Student: An arginine stands out amid the glutamates on this helical face of the target, a protein containing a putative catalytic core domain of the NTP pyrophosphohydrolase MazG. The binder is a nanobody.

The target sequence is: MESRIGLSPEELITIFNRMYLEVWAKTREKVDWESAKISKQIAEGKEVDIASLLVELMEVVITAARDGTILAIYENNEKVVEDLRQAGIELPARELTN

The starting nanobody is: EVQLVESGGGLVQAGGSLRLSCAASGSVSSARSMRWYRQAPGKQRELVASIAASDRIKYVDSVKGRFTISRDNAENTLYLQMNSLKPEDTAVYYCWDFFVDGGIYEYWGQGTQVTVSS

The predicted pose of the binder on its target:
């Protein structure tokens, strides 16, 4: 295949790597905060709700995967349109009032 | 809420240089697409340069080799280094930011004036 349309594998990986780094930073901060709370709760003889923390962390990861996928599709669609136009393929203009 | 603030515009003689900055205030994603646009009086706003979340960089032909787009992820700041400025570069320059973080977010700056005298 001499020509390629859309984003390269390296460009796609870059998008997801940026998303993972941001989410890891947010997740790490939350884990550190909760670890301190859990230690205090144990010292006070309280019960600890680990299941709720795990669900919250899973939601962060799932949301990041969704958000990264959406961003990759948006960027890939822009690149595909650019590639088609460079290949001489006419695309209809978008006629919007808003 | 995110606000984008451009700076670094001004009056400069042809052949001179300016460096534009666009700082984001508020919560932004490091996975974002960023652009510089410009609008000269009586003309449509045009893309000048972009740096996508993929790090893919693009320039309009009229600025290639003279302008350089870059960003500092740690400072949430977008830059445009403008060298060998021409009177045709006179315009209001806008930064643009796009990211996905639970929803779709698109922000425009207020603009900074660049005037290049002959």
């Amino acid at each position: 295949m001499e020509s390629r349309i859309g984003l390269s594998p390296e460009e796609l990986i870059t998008i997801f790597n940026r998303m993972y780094l941001e989410v890891w930073a947010k997740t790490r901060e939350k884990v550190d905060w909760e670890s301190a709370k859990i230690s205090k709760q144990i010292a006070e003889g309280k019960e600890v709700d680990i299941a709720s923390l795990l669900v919250e962390l899973m939601e962060v990861v799932i949301t990041a995967a969704r958000d990264g996928t959406i961003l990759a599709i948006y960027e890939n669609n822009e690149k595909v349109v650019e590639d088609l136009r460079q290949a001489g393929i006419e695309l209809p203009a978008r006629e919007l009032t808003n | 809420e995110v606000q984008l603030v451009e700076s670094g515009g001004g009056l400069v003689q042809a052949g001179g240089s300016l460096r534009l900055s666009c700082a984001a205030s508020g919560s932004v994603s490091s996975a974002r697409s960023m652009r510089w646009y410009r609008q000269a009086p009586g003309k449509q706003r045009e893309l000048v340069a972009s740096i996508a979340a993929s790090d893919r960089i693009k320039y309009v032909d009229s600025v290639k080799g003279r302008f350089t787009i870059s960003r500092d992820n740690a400072e949430n700041t977008l830059y445009l280094q403008m060298n060998s400025l021409k009177p045709e570069d006179t315009a209001v320059y806008y930064c643009w930011d796009f990211f996905v973080d639970g929803g779709i977010y698109e922000y425009w700056g207020q603009g900074t004036q660049v005037t290049v005298s002959s």

How do they meet?

Tutor: That arginine is target R18, which pairs with binder D55. The nanobody's CDR1 loop lies against target R18 and E22, CDR2 reaches E75 and E82, and CDR3 covers D67, I70, L71 and Y74. Numbering runs sequentially along each chain, without an antibody scheme. All structures and outcomes here are computed predictions, and real binding may differ.

Student: The first step is S30->N in CDR1. The serine hydrogen-bonds to the target's R18 backbone, and its own backbone bonds to E22. What happens?

Tutor: It comes out ahead in the prediction and becomes the incumbent, the design on which further mutations are made. Asparagine keeps the backbone bond and turns its side chain to target E22. A longer residue may fit this spot better, though the new bond need not be the cause.

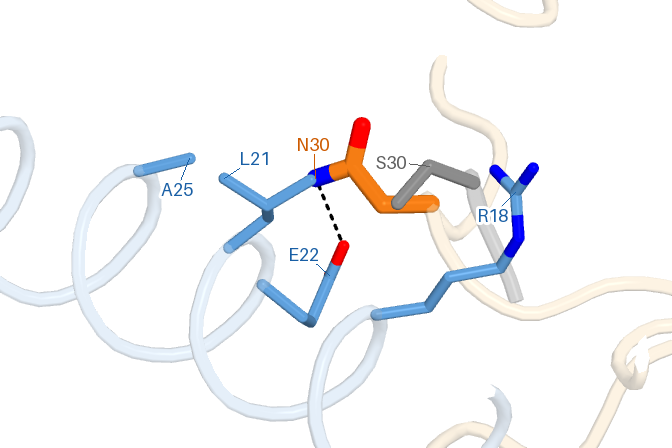
S30->N near target R18 and E22, with the old side chain gray, the new one orange and target residues blue. Each close-up shows one of several predicted models, with close polar atoms joined by dashes; the text counts only contacts that most of the models share.

Student: What about D101->P in CDR3? The aspartate forms a salt bridge with target K26 but lies near the acidic E22 and D67.

Tutor: That is predicted to impair binding severely, with no reliable placement of the nanobody. Proline restricts the backbone and may distort the loop.

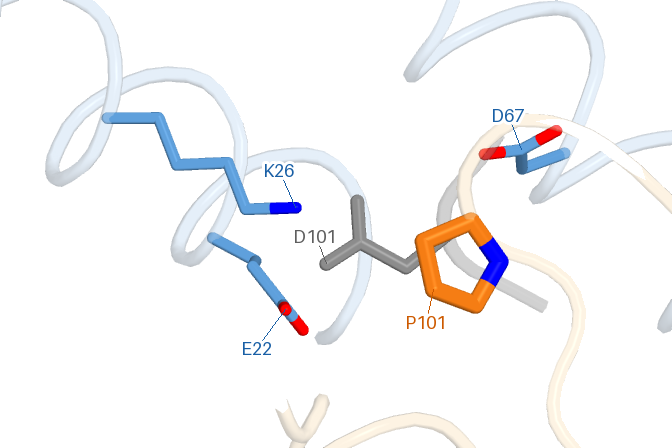
D101->P beside target E22, K26 and D67.

Student: Next is S54->N + K58->M + D101->Y + G102->S. On the target, S54 touches E11 and I15 and hydrogen-bonds to E75, K58 grazes E82, D101 pairs with K26, and the G102 backbone bonds to D67.

Tutor: The prediction is level, so the incumbent stays. N54 gives up target E75 and rests on T14 and I15, M58 meets E82, Y101 lies against V23 and K26, and S102 adds a bond to R66. Gains and losses may cancel.

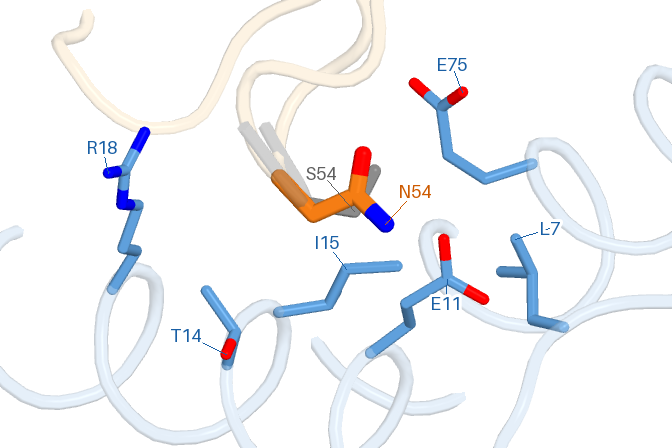
S54->N among target E11, T14, I15 and E75.

Student: And V28->G + A53->D + D101->E + G102->L? Binder V28 skims target E22, A53 touches L71 and bonds through its backbone to R18 and E75, and the CDR3 pair holds K26 and D67.

Tutor: This is a far poorer predicted binder, without a trustworthy bound structure. An acid beside target E75 or a bulky replacement for glycine could be responsible, but neither is tested alone.

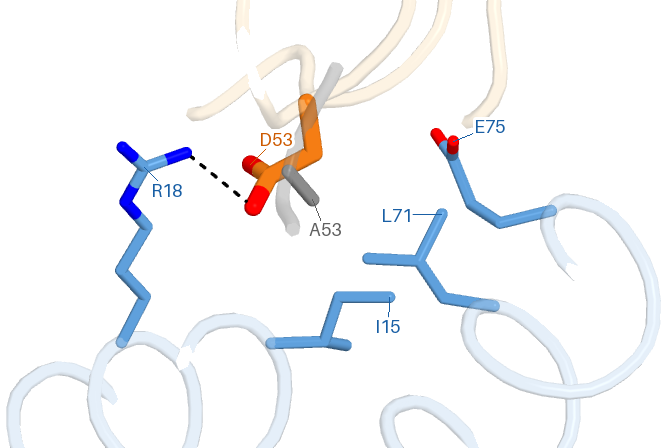
A53->D near target R18, L71 and E75.

Student: How does S54->P fare, replacing the serine that sits against target E11 and I15 and bonds to E75?

Tutor: It falls far behind in the prediction, and no convincing complex forms. Proline's ring may force a backbone shape that this CDR2 turn cannot accommodate.

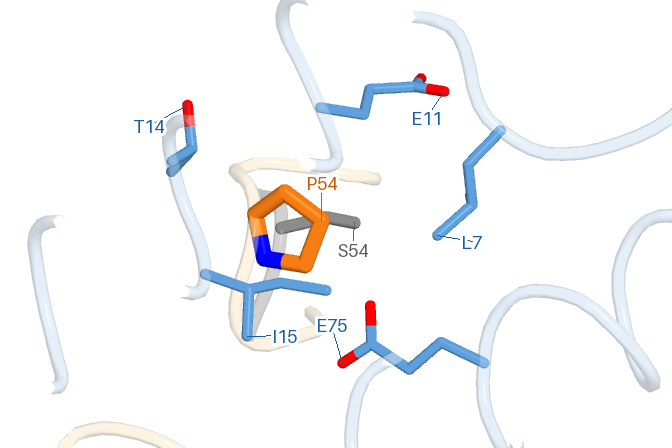
S54->P laid onto the earlier design's pose, near target E11, I15 and E75.

Student: K58->N changes a lysine that only brushes target E82. Does it matter?

Tutor: Predicted binding is essentially unchanged. Asparagine makes similarly faint contact, suggesting that the lysine's charge contributes little.

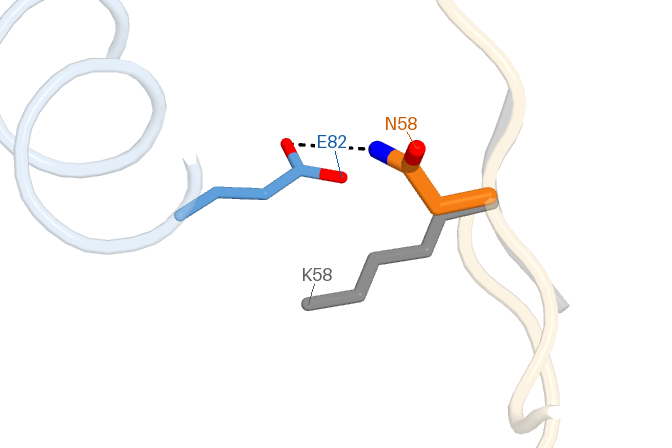
K58->N beside target E82.

Student: And K58->L, at that same glancing contact with target E82?

Tutor: It ties with the incumbent in the prediction. Leucine hardly reaches the glutamate either, so this position seems indifferent to polarity. K58 stays.

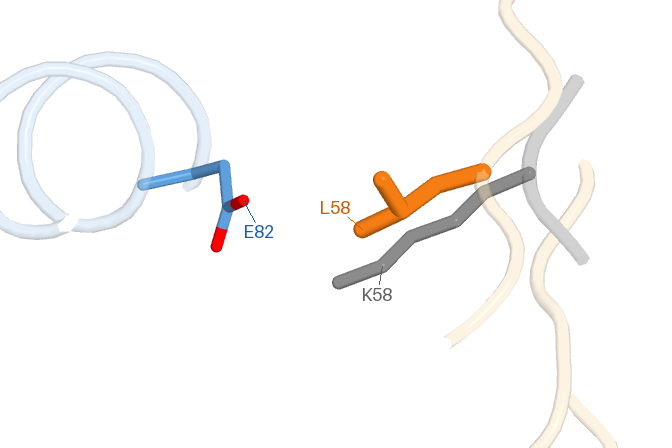
K58->L beside target E82.

Student: S54->T adds a methyl group to the serine that bonds to target E75. What follows?

Tutor: It is expected to bind about equally well and is not kept. Threonine lies against target L7, E11 and I15 but loses the E75 bonds. Those bonds appear dispensable, perhaps because extra packing compensates.

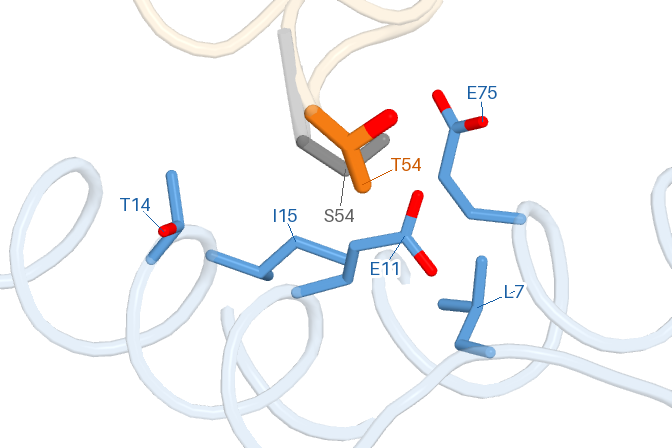
S54->T among target L7, E11, I15 and E75.

Student: What of N30->Y, where the asparagine bonds to target E22 through both side chain and backbone?

Tutor: The two come out even in the prediction, and N30 remains. Tyrosine leans on target R18 and L21, with backbone bonds to R18 and E22. Its ring may make up for the lost side-chain bond.

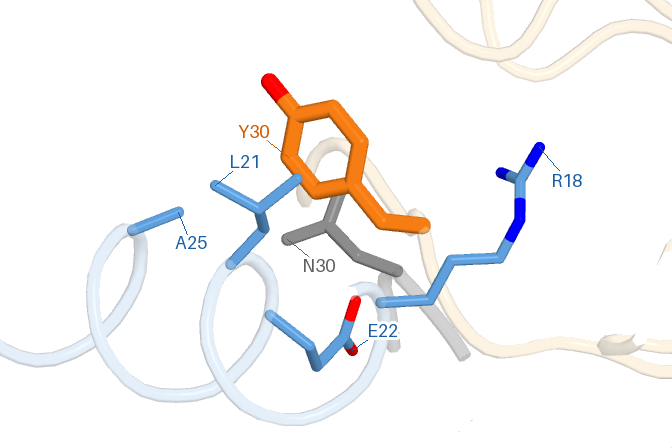
N30->Y near target R18, L21 and E22.

Student: R56->W replaces a CDR2 arginine that rests on target K79 and forms a salt bridge with E82. How does it do?

Tutor: It is a better predicted binder and the new incumbent. Tryptophan spreads across target E78, K79 and E82. Elsewhere, binder S54 reaches target L7, and framework D61 pairs with target R85. Charged side chains have nonpolar stems, which probably suit a broad ring, and removing a positive charge beside K79 may also help.

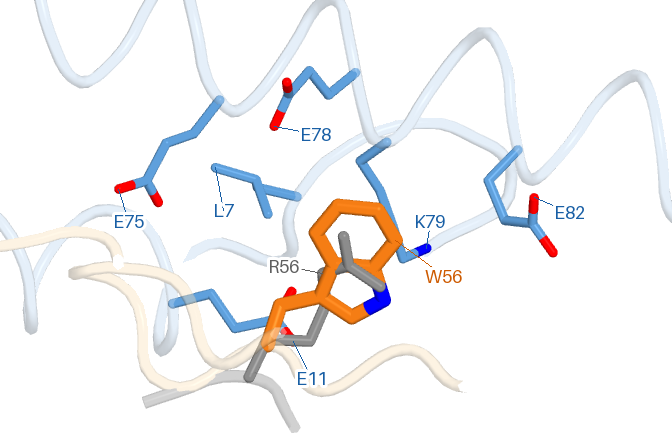
R56->W near target E78, K79 and E82.

Student: Then comes F99->Y, at a CDR3 residue with no consistent target contact.

Tutor: The prediction does not move, so F99 stays. Tyrosine also keeps clear of the target, apparently leaving its hydroxyl nothing to bind there.

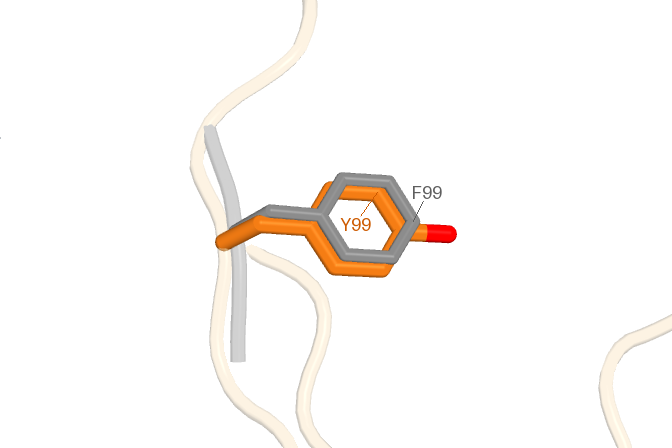
F99->Y, with no target residue close enough to draw.

Student: What about D55->W + V100->L + D101->E + G102->N? Binder D55 and D101 pair with target R18 and K26, V100 touches D67, and the G102 backbone bonds to R66 and D67.

Tutor: It is expected to be a much weaker binder, and its position on the target is uncertain. Losing the R18 salt bridge or crowding CDR3 could explain this, but the effects cannot be separated.

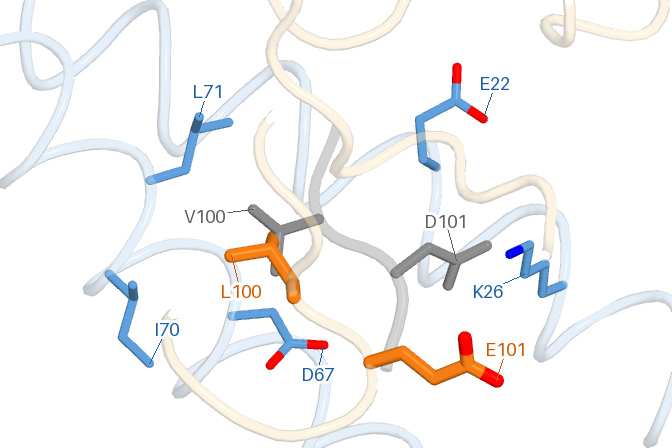
V100->L + D101->E near target K26, D67, I70 and L71.

Student: Next is S33->G + M34->Q + A52->G + F98->L. Binder S33 grazes target E75, M34 has no lasting contact, A52 sits against E75, and F98 covers L71 and Y74.

Tutor: Together they are predicted to improve binding, and all four enter the incumbent. The glycines touch the target only lightly, Q34 stays clear, and L98 keeps just Y74. Binder V100 and I104 gain target L71 and I70, while N30 loses its side-chain bond to E22. Smaller residues may let the loops settle, though no single mutation can take the credit.

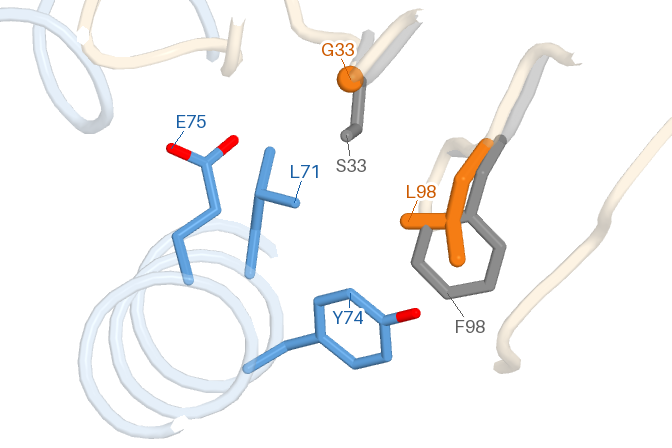
F98->L + S33->G near target L71, Y74 and E75.

Student: I104->L rearranges the branching of a side chain resting on target I70. Any effect?

Tutor: It is an equivalent predicted binder, so I104 stays. Leucine touches both target I70 and Y74, suggesting that either hydrophobic shape serves.

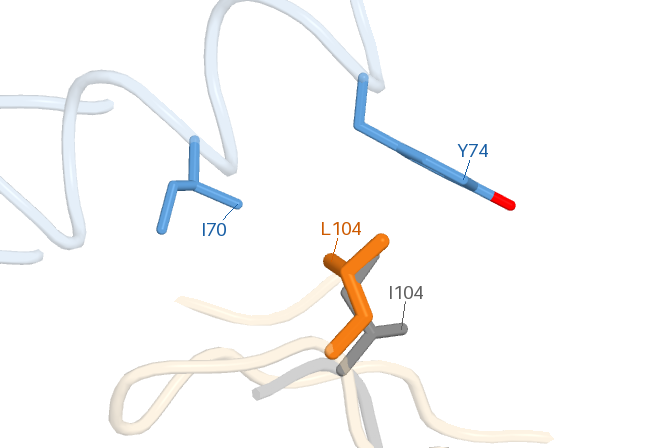
I104->L beside target I70 and Y74.

Student: And N30->S + D55->G + W56->R + I57->K? Binder N30 now skims target R18 and E22, D55 pairs with R18, W56 covers L7, E78, K79 and E82, and I57 has no regular partner.

Tutor: That comes out far behind in the prediction. S30 makes a backbone bond to target R18, but G55 and K57 hold nothing. R56 regains the E82 salt bridge while bringing like charge near K79, and binder D61 loses target R85. Losing the aspartate and the ring plausibly both hurt.

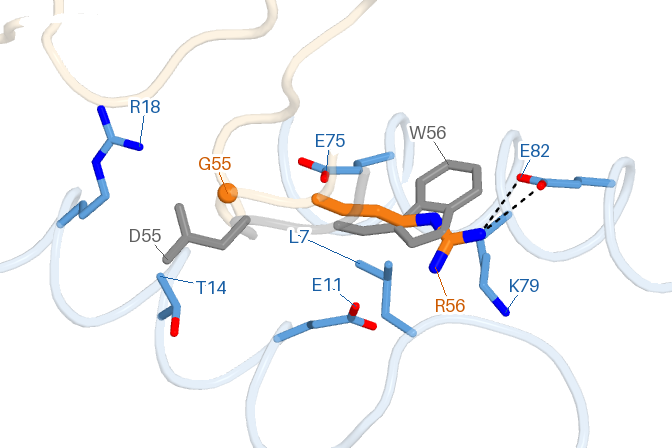
W56->R + D55->G near target R18, K79 and E82.

Student: What does S54->D do? The serine lies against target L7, E11 and I15 and bonds to E75.

Tutor: It is predicted to impair binding greatly, leaving no dependable pose. Since the similarly sized asparagine is tolerated in combination, the likely problem is negative charge between target E11 and E75.

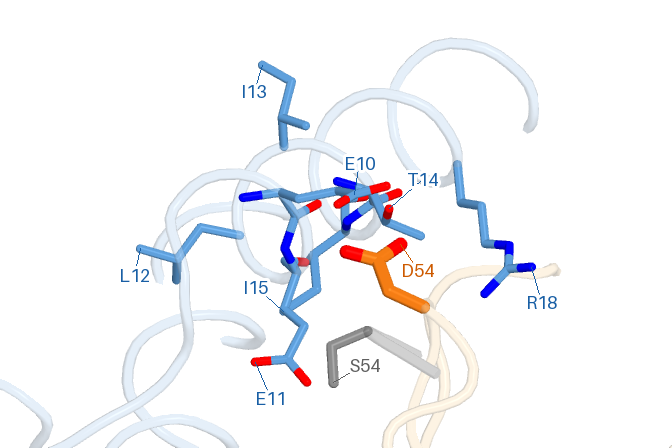
S54->D laid onto the earlier design's pose, near target E11, T14 and I15.

Student: How about N30->S + W56->R + L98->F + Y105->F? Binder N30 brushes target R18 and E22, W56 spans L7, E78, K79 and E82, L98 touches Y74, and Y105 lacks a steady contact.

Tutor: It is a much poorer predicted binder. S30 bonds to target E22, F98 recovers L71, and F105 stays clear. R56 pairs with target E82 but again sits near K79, and the D61 bridge to R85 disappears. This fits a preference for tryptophan at binder position 56, although the other mutations may contribute.

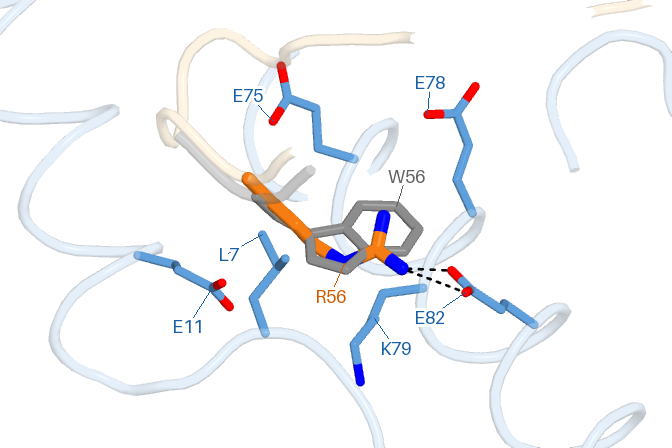
W56->R near target L7, E78, K79 and E82.

Student: Which design is best overall?

Tutor: The incumbent carrying S30->N + S33->G + M34->Q + A52->G + R56->W + F98->L, which is expected to be a far stronger binder than the start.

Its sequence is: EVQLVESGGGLVQAGGSLRLSCAASGSVSNARGQRWYRQAPGKQRELVASIGASDWIKYVDSVKGRFTISRDNAENTLYLQMNSLKPEDTAVYYCWDLFVDGGIYEYWGQGTQVTVSS

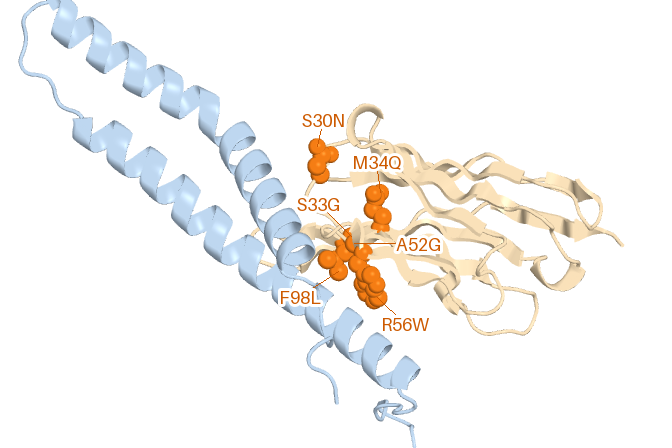
The final complex, with the target pale blue, the binder pale orange and side chains that differ from the start as orange spheres.

Student: So what does this target want from a binder?

Tutor: The predictions favor an interface centered on CDR2: the A53 backbone bonded to target R18 and E75, a small neutral polar residue at 54, aspartate at 55 facing R18, and tryptophan at 56 across E78, K79 and E82. Binder R35 and D61 add salt bridges to target E78 and R85, though neither is varied.

They also favor hydrophobic side chains at binder 98, 100 and 104 over target I70, L71 and Y74, asparagine or tyrosine over serine at binder 30, and G33, Q34, G52 and L98 as a set. Binder 58 tolerates varied chemistry, while 99 and 104 accept close substitutes. The predictions argue against proline at 54 or 101, aspartate at 54, and a return to arginine at 56. Removing D55 or changing A53 also looks risky, although that evidence comes only from combined mutations.